The surface this antibody covers lies toward the C-terminal end of protein NATD1 from Bdelloidea. It takes in part of a strand, a helical stretch and nearby loops, mixing hydrophobic side chains with arginines and lysines.

The target sequence: MEVIHDQLNQEFKIELDKSTSDKAYLSYEYQGDTIDFQHTFVPSKYRGQGIAEKLVQNALSYVDNESSIKRIIPSCSYVANFLLTKAPQYARYLKK

The starting antibody Fv, with its heavy-chain and light-chain variable domains: VH: QITLKESGPTLVKPTQTLTLTCTVSGFSLTKYDVHWIRQPPGKALEWLGVILDSGVPLYNAAFMSRLTITKDNSKNQVVLTMNNMDPVDTATYYCARDSLTSLYFDYWGQGTLVTVSS VL: DIQMTQSPSSLSASVGDRVTITCKASQDGINGIAWYQQKPGKAPKLLIYDATSRHTGVPDRFSGSGYGTDFTFTISSLQPEDIATYFCQQYQYLPLTFGQGTKLEIK

Backbone model:
Amino acid sequence: MEVIHDQLNQEFKIELDKSTSDKAYLSYEYQGDTIDFQHTFVPSKYRGQGIAEKLVQNALSYVDNESSIKRIIPSCSYVANFLLTKAPQYARYLKK
Amino acid sequence: QITLKESGPTLVKPTQTLTLTCTVSGFSLTKYDVHWIRQPPGKALEWLGVILDSGVPLYNAAFMSRLTITKDNSKNQVVLTMNNMDPVDTATYYCARDSLTSLYFDYWGQGTLVTVSS
Amino acid sequence: DIQMTQSPSSLSASVGDRVTITCKASQDGINGIAWYQQKPGKAPKLLIYDATSRHTGVPDRFSGSGYGTDFTFTISSLQPEDIATYFCQQYQYLPLTFGQGTKLEIK
Repeated sequence: MEVIHDQLNQEFKIELDKSTSDKAYLSYEYQGDTIDFQHTFVPSKYRGQGIAEKLVQNALSYVDNESSIKRIIPSCSYVANFLLTKAPQYARYLKK
Repeated sequence: QITLKESGPTLVKPTQTLTLTCTVSGFSLTKYDVHWIRQPPGKALEWLGVILDSGVPLYNAAFMSRLTITKDNSKNQVVLTMNNMDPVDTATYYCARDSLTSLYFDYWGQGTLVTVSS
Repeated sequence: DIQMTQSPSSLSASVGDRVTITCKASQDGINGIAWYQQKPGKAPKLLIYDATSRHTGVPDRFSGSGYGTDFTFTISSLQPEDIATYFCQQYQYLPLTFGQGTKLEIK
């Protein structure tokens, strides 16, 4: 499953079934130099396969490679928990 | 003058929910993050969590299942709620402000001792 | 989680002595270290941040040094008002973690 960064709709997504248009996504909004991760969604029949983790890993990798992004707001509870338990090295993005 | 002050019950029975309020003055909750930290008697400080200036909470994984931090910016209040209290949760509870740029604590409340006992 | 191990656990010294307290992190790559003073029945007070920088209003007899895993806090000339417990804190990784403290007493 490939993560696509849809910059137009401000989301990272995985297309799960082309015939039904099922997708998983992580949506975000910009506030200046800050990225606010707002919603993580995985359809119930696809849960437990590491899909949300893959979405967040790709999003954090993107942030780390974008010099214009200085800060993360983890409005989504999945992202907040991920920063605490699986990506603690990203703590610096919580402060200005 | 920057101040933080914890208020709430000092005695809680096992299984009950603890609610503590941190009242702040001299700075805006829309600009600064506020943390909760506790110190069990004779033990190291333990970081519980933070409420960010944005209103987003982050919790220490060890407490995440029973911890809620909220705030009211207009009332200058940060609220800690901790469910299912146990005698091992007996500690002095502090609220503290971090710096704008890093996660160290430049101002602390006086602390409030919470005893969890039958 | 990063464990911060302080030594010694307690220390007795005379006024005017040089006092040294150490913290060791369980992982390398730590730059974010703070040191706090806590007097009995009081909240901690920030002394040092970023391992070496004194917080505003902190007397210059207090200093910090170190990088990576080994961090040192020094009082160059102990004063009577320095009786307290001293803690380190790391803020490089979440969760934020503290040393268990060093109790400093005056002879």

Numbering runs sequentially along each chain. All structures and binding effects here are computed, not measured, and may be mistaken. Each variant is built on and compared with the template, meaning the best design so far.

What happens with heavy-chain Ser54Thr plus light-chain Ile30Arg and Gln92Asp? The combination is predicted to be helpful and becomes the template. Heavy-chain Thr54 rests against target Ile73, as serine did. Light-chain Asp92 only grazes the target, while light-chain Arg30 brings a positive charge near target Arg92, hardly an obvious advantage. New contacts appear elsewhere, including a backbone hydrogen bond between light-chain Leu94 and target Pro88, but no single edit can take the credit.

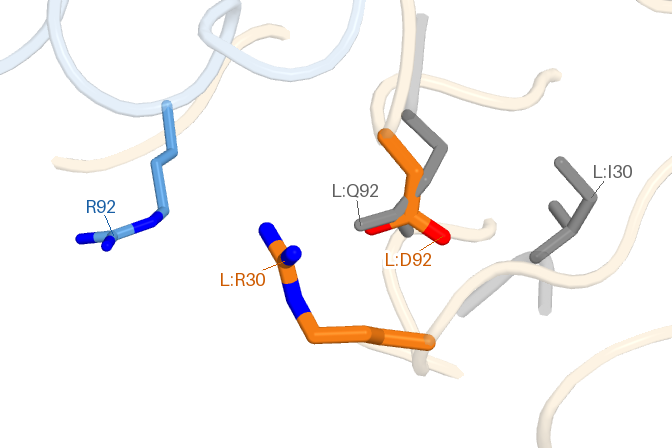
Light-chain Gln92Asp and Ile30Arg near target Arg92, with old side chains in gray, new ones in orange and the target in blue. Throughout, dashed lines are the polar contacts of just the one model drawn; the text counts only contacts that most of the models share.

How does heavy-chain Leu58Tyr fare? It is predicted to be strongly deleterious, so leucine stays. That leucine, in CDR-H2, nestles against target Ala80, Leu84 and Leu94. With tyrosine, the antibody cannot be placed reliably, suggesting that this hydrophobic patch does not accommodate a larger ring with a polar tip.

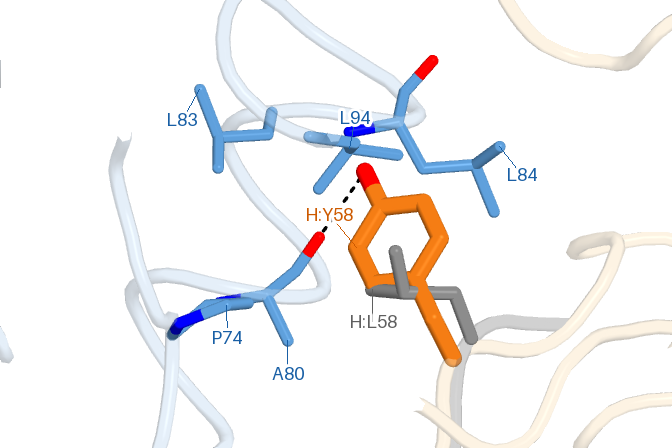
Heavy-chain Leu58Tyr among target Pro74, Ala80, Leu83, Leu84 and Leu94.

What about light-chain Arg30Gln with Tyr93Leu? This variant ranks far lower and is dropped. It removes the like-charge pairing with target Arg92, but also the CDR-L3 ring that lies against target Pro88 and Gln89. Losing that broad surface may be costly, though the new arrangement is uncertain and the edits cannot be separated.

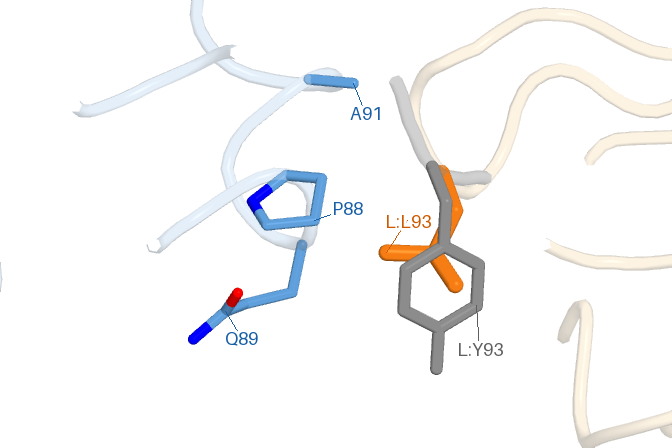
Light-chain Tyr93Leu beside target Pro88, Gln89 and Ala91.

What comes of heavy-chain Leu52Asp, Val56Phe and Leu103Trp? Together they are predicted to destabilize the complex severely, and the template stands. In its heavy chain, Leu52 skims target Arg71 and Pro74, Val56 meets target Pro74 and Ser75, and Leu103 leans on target Ala91 and Lys95. The variant yields no dependable structure, so crowding by the two aromatic rings is only a plausible guess.

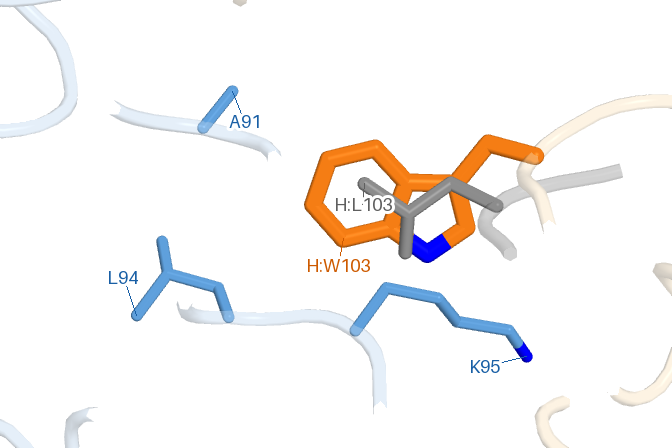
Heavy-chain Leu103Trp with target Ala91, Leu94 and Lys95.

And heavy-chain Leu103Thr alone? By the model, it is much less likely to bind, so it is set aside. No clear binding geometry emerges. Threonine is shorter and more polar than leucine, and probably cannot replace its hydrophobic contact with target Ala91 and the carbon stem of target Lys95.

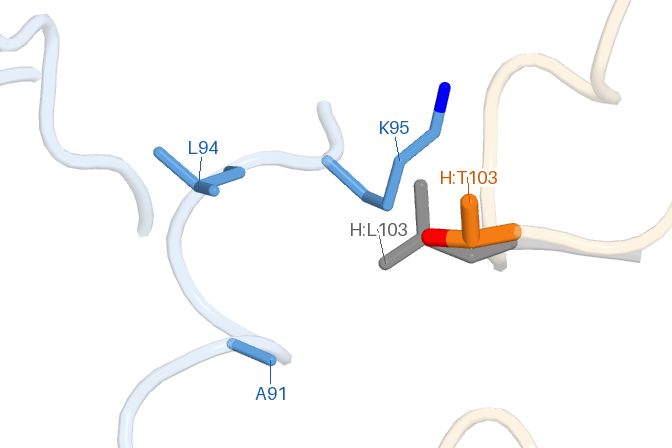
Heavy-chain Leu103Thr with target Ala91, Leu94 and Lys95.

Where do heavy-chain Val56Ile, Leu100Ile and Ser102Thr land? They rank lower and are not kept. Each preserves its position's contacts: Ile56 with target Pro74 and Ser75, Ile100 through the backbone with target Lys96, and Thr102 faintly with target Lys95. However, light-chain Tyr93 loses its packing against target Pro88, so these small shape changes may shift how the antibody sits.

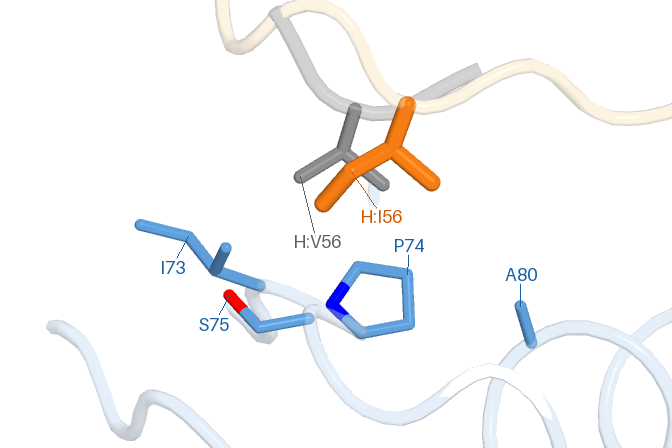
Heavy-chain Val56Ile near target Ile73, Pro74, Ser75 and Ala80.

What do heavy-chain Tyr59Asp and Leu100Glu do? The pair is predicted to be beneficial, and both enter the template. Heavy-chain position 59 remains in glancing contact with target Leu84. Heavy-chain Glu100 gives up the backbone hydrogen bond to target Lys96 and only brushes it and neighboring Lys95, while heavy-chain Asp33 gains a salt bridge to target Arg71. Extra negative charge may suit this basic surface even without direct pairing.

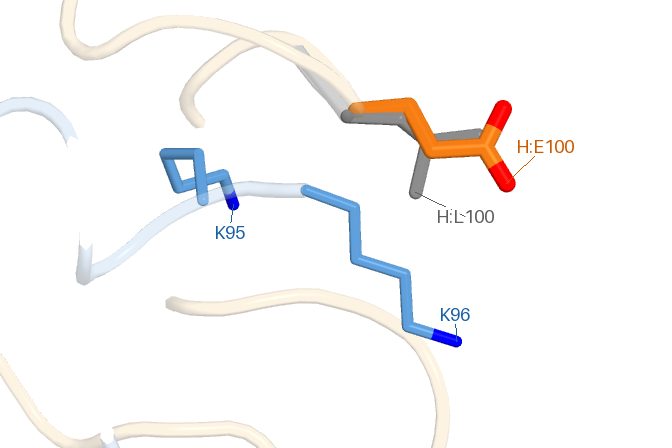
Heavy-chain Leu100Glu beside target Lys95 and Lys96.

What is the effect of light-chain Asp92Gln? Restoring the starting residue is predicted to be very harmful, so aspartate remains. Either side chain makes only marginal contact with target Pro88, Gln89 and Ala91, which explains little. Elsewhere, heavy-chain Asp33 loses its bridge to target Arg71, and light-chain Leu94 its packing against target Pro88. The acid may help position the antibody through longer-range attraction.

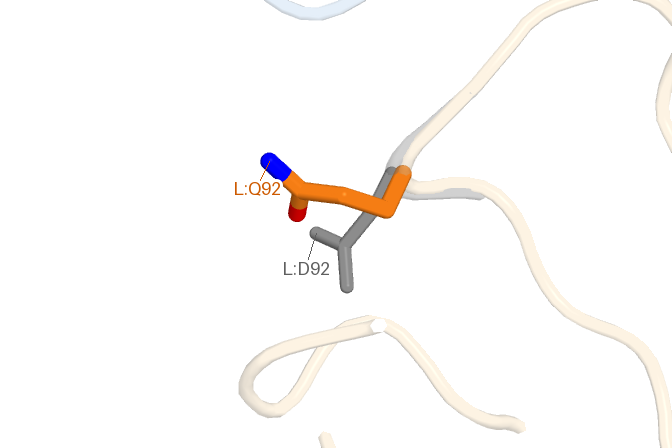
Light-chain Asp92Gln, with no target residue near enough to draw.

How about heavy-chain Asp59Ser and Glu100Gln with light-chain Leu94Asp? The variant ranks far below the template and is discarded. Its binding mode is unresolved. The heavy-chain edits remove two peripheral acids, while the light-chain edit replaces a leucine surrounded by target Leu83, Leu84, Pro88, Ala91 and Leu94. Burying a charge there would probably be expensive, although the lost acids could matter too.

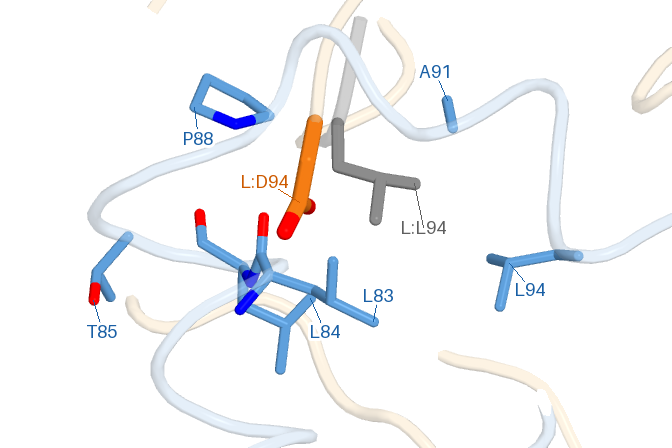
Light-chain Leu94Asp, laid onto the template's pose, among target Leu83, Leu84, Thr85, Pro88, Ala91 and Leu94.

What if heavy-chain Ser99Leu accompanies light-chain Asp92Gln? This is predicted to be strongly deleterious, and neither is retained. In the template, heavy-chain Ser99 makes a backbone hydrogen bond with target Lys95, but the variant's contacts are too uncertain to read. Since the light-chain edit already ranks far lower alone, we learn little about the leucine.

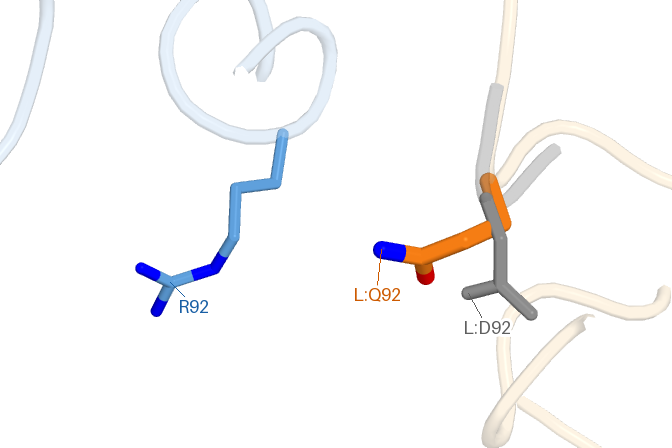
Light-chain Asp92Gln with target Arg92.

How do heavy-chain Asp53Trp and light-chain Leu94Glu perform? They make binding much less likely, by the model, and the template is unchanged. The first removes an acid paired with target Arg71, and the second puts charge into the hydrophobic patch around target Leu84 and Ala91. Either could explain why no trustworthy complex emerges.

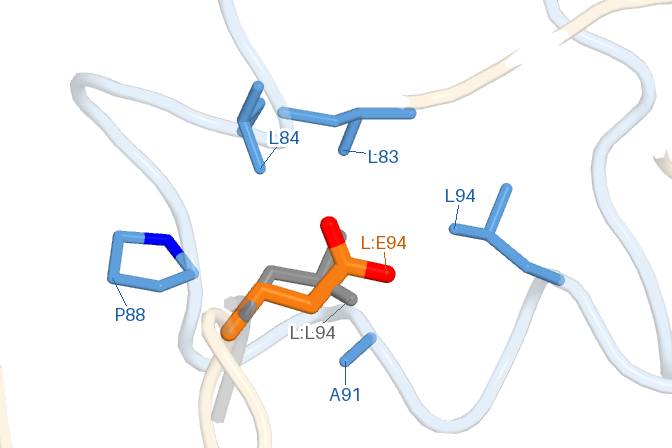
Light-chain Leu94Glu among target Leu83, Leu84, Pro88, Ala91 and Leu94.

What does light-chain Gly29Leu do? It is predicted to stabilize the complex and joins the template. Glycine has no lasting target contact, whereas leucine makes a backbone hydrogen bond with target Arg92. That arginine also gains packing from light-chain Arg30 and a hydrogen bond from light-chain Asn31, and heavy-chain Leu103 now reaches target Leu94. Replacing flexible glycine may settle CDR-L1 into a shape that fits the arginine.

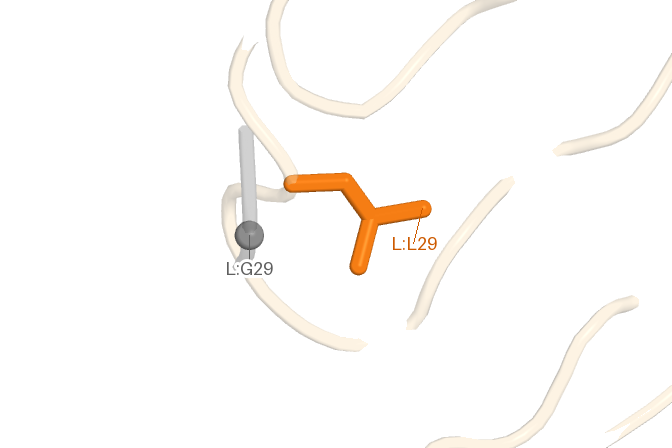
Light-chain Gly29Leu, with no target residue within drawing range.

What follows from heavy-chain Asp59Tyr with light-chain Arg30Ile and Asp92Gln? These returns to the starting residues are predicted to be very harmful and are not adopted. In the current template, light-chain Asp92 forms a salt bridge with target Arg92 and light-chain Arg30 lies against it. Both contacts vanish, as does the hydrogen bond from light-chain Leu29. Heavy-chain position 59 still just grazes target Leu84, so releasing the target arginine seems the likelier cause.

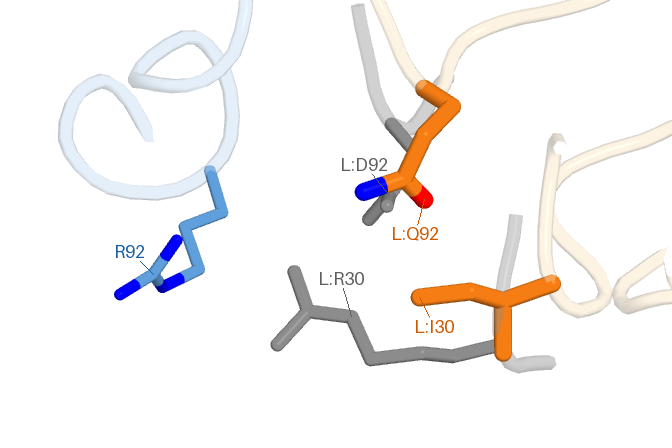
Light-chain Asp92Gln and Arg30Ile around target Arg92.

Where does heavy-chain Leu52Arg rank? Far lower, so leucine is kept. Neither residue makes much direct contact, but the surroundings change: heavy-chain Asp33 loses its bridge to target Arg71, and heavy-chain Leu58 and Leu103 slip off target Pro74 and Ala91, respectively. A long, positive side chain near target Arg71 may disturb both charge pairing and fit.

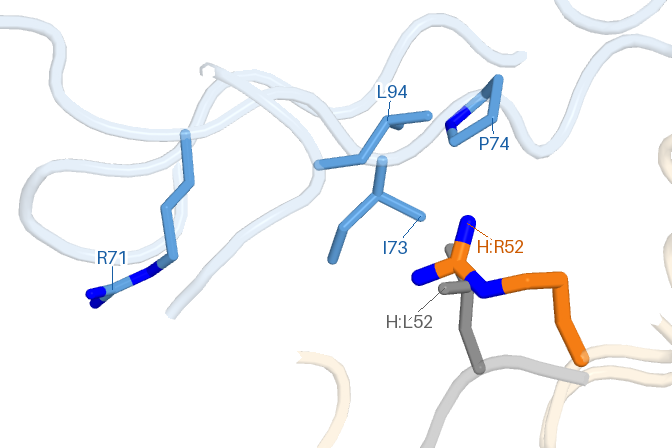
Heavy-chain Leu52Arg near target Arg71, Ile73, Pro74 and Leu94.

What results from light-chain Arg30Ile and Gly32Glu? They are predicted to destabilize the complex greatly and are left out. Light-chain Ile30 loses contact with target Arg92, and Glu32, despite its complementary charge, only skims it, as glycine did. The hydrogen bonds from light-chain Leu29 and Asn31 also disappear, suggesting that one or both edits reshape the loop.

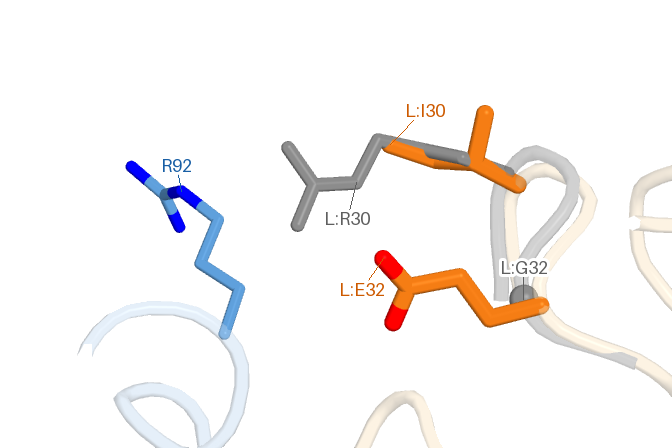
Light-chain Arg30Ile and Gly32Glu beside target Arg92.

The best design overall carries heavy-chain Ser54Thr, Tyr59Asp and Leu100Glu with light-chain Gly29Leu, Ile30Arg and Gln92Asp. It ranks far above the start, and its interface is predicted with confidence.

Its sequence: VH: QITLKESGPTLVKPTQTLTLTCTVSGFSLTKYDVHWIRQPPGKALEWLGVILDTGVPLDNAAFMSRLTITKDNSKNQVVLTMNNMDPVDTATYYCARDSETSLYFDYWGQGTLVTVSS VL: DIQMTQSPSSLSASVGDRVTITCKASQDLRNGIAWYQQKPGKAPKLLIYDATSRHTGVPDRFSGSGYGTDFTFTISSLQPEDIATYFCQQYDYLPLTFGQGTKLEIK

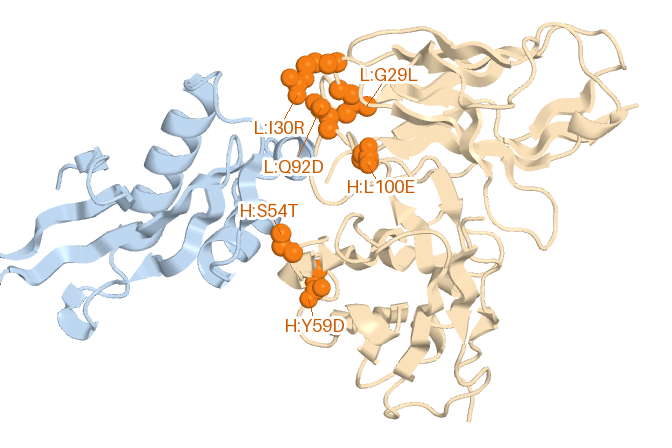
The whole final complex, with the target in pale blue, the antibody in pale orange and side chains that differ from the start as orange spheres.

Against this target, the predictions favor a hydrophobic center bordered by acids. Leucines at heavy-chain 58 and 103 and light-chain 94 cover the patch around target Leu84, Ala91 and Leu94, flanked by heavy-chain Val56 and the rings of heavy-chain Trp47 and light-chain Tyr93. Heavy-chain Asp33, Asp53 and Asp98 supply salt bridges to target Arg71 or Lys95, and acids at heavy-chain 59 and 100 are favored as a pair. Target Arg92 is best met by light-chain Asp92 and a CDR-L1 loop carrying Leu29, Arg30 and Asn31.

The clearest things to avoid, by the model, are tyrosine at heavy-chain 58, threonine at heavy-chain 103, arginine at heavy-chain 52 and glutamine at light-chain 92. Acids at light-chain 94 or 32 also look unfavorable, though they appear only alongside other edits. Negative charge seems to help where it leaves the hydrophobic center and the loop shapes intact.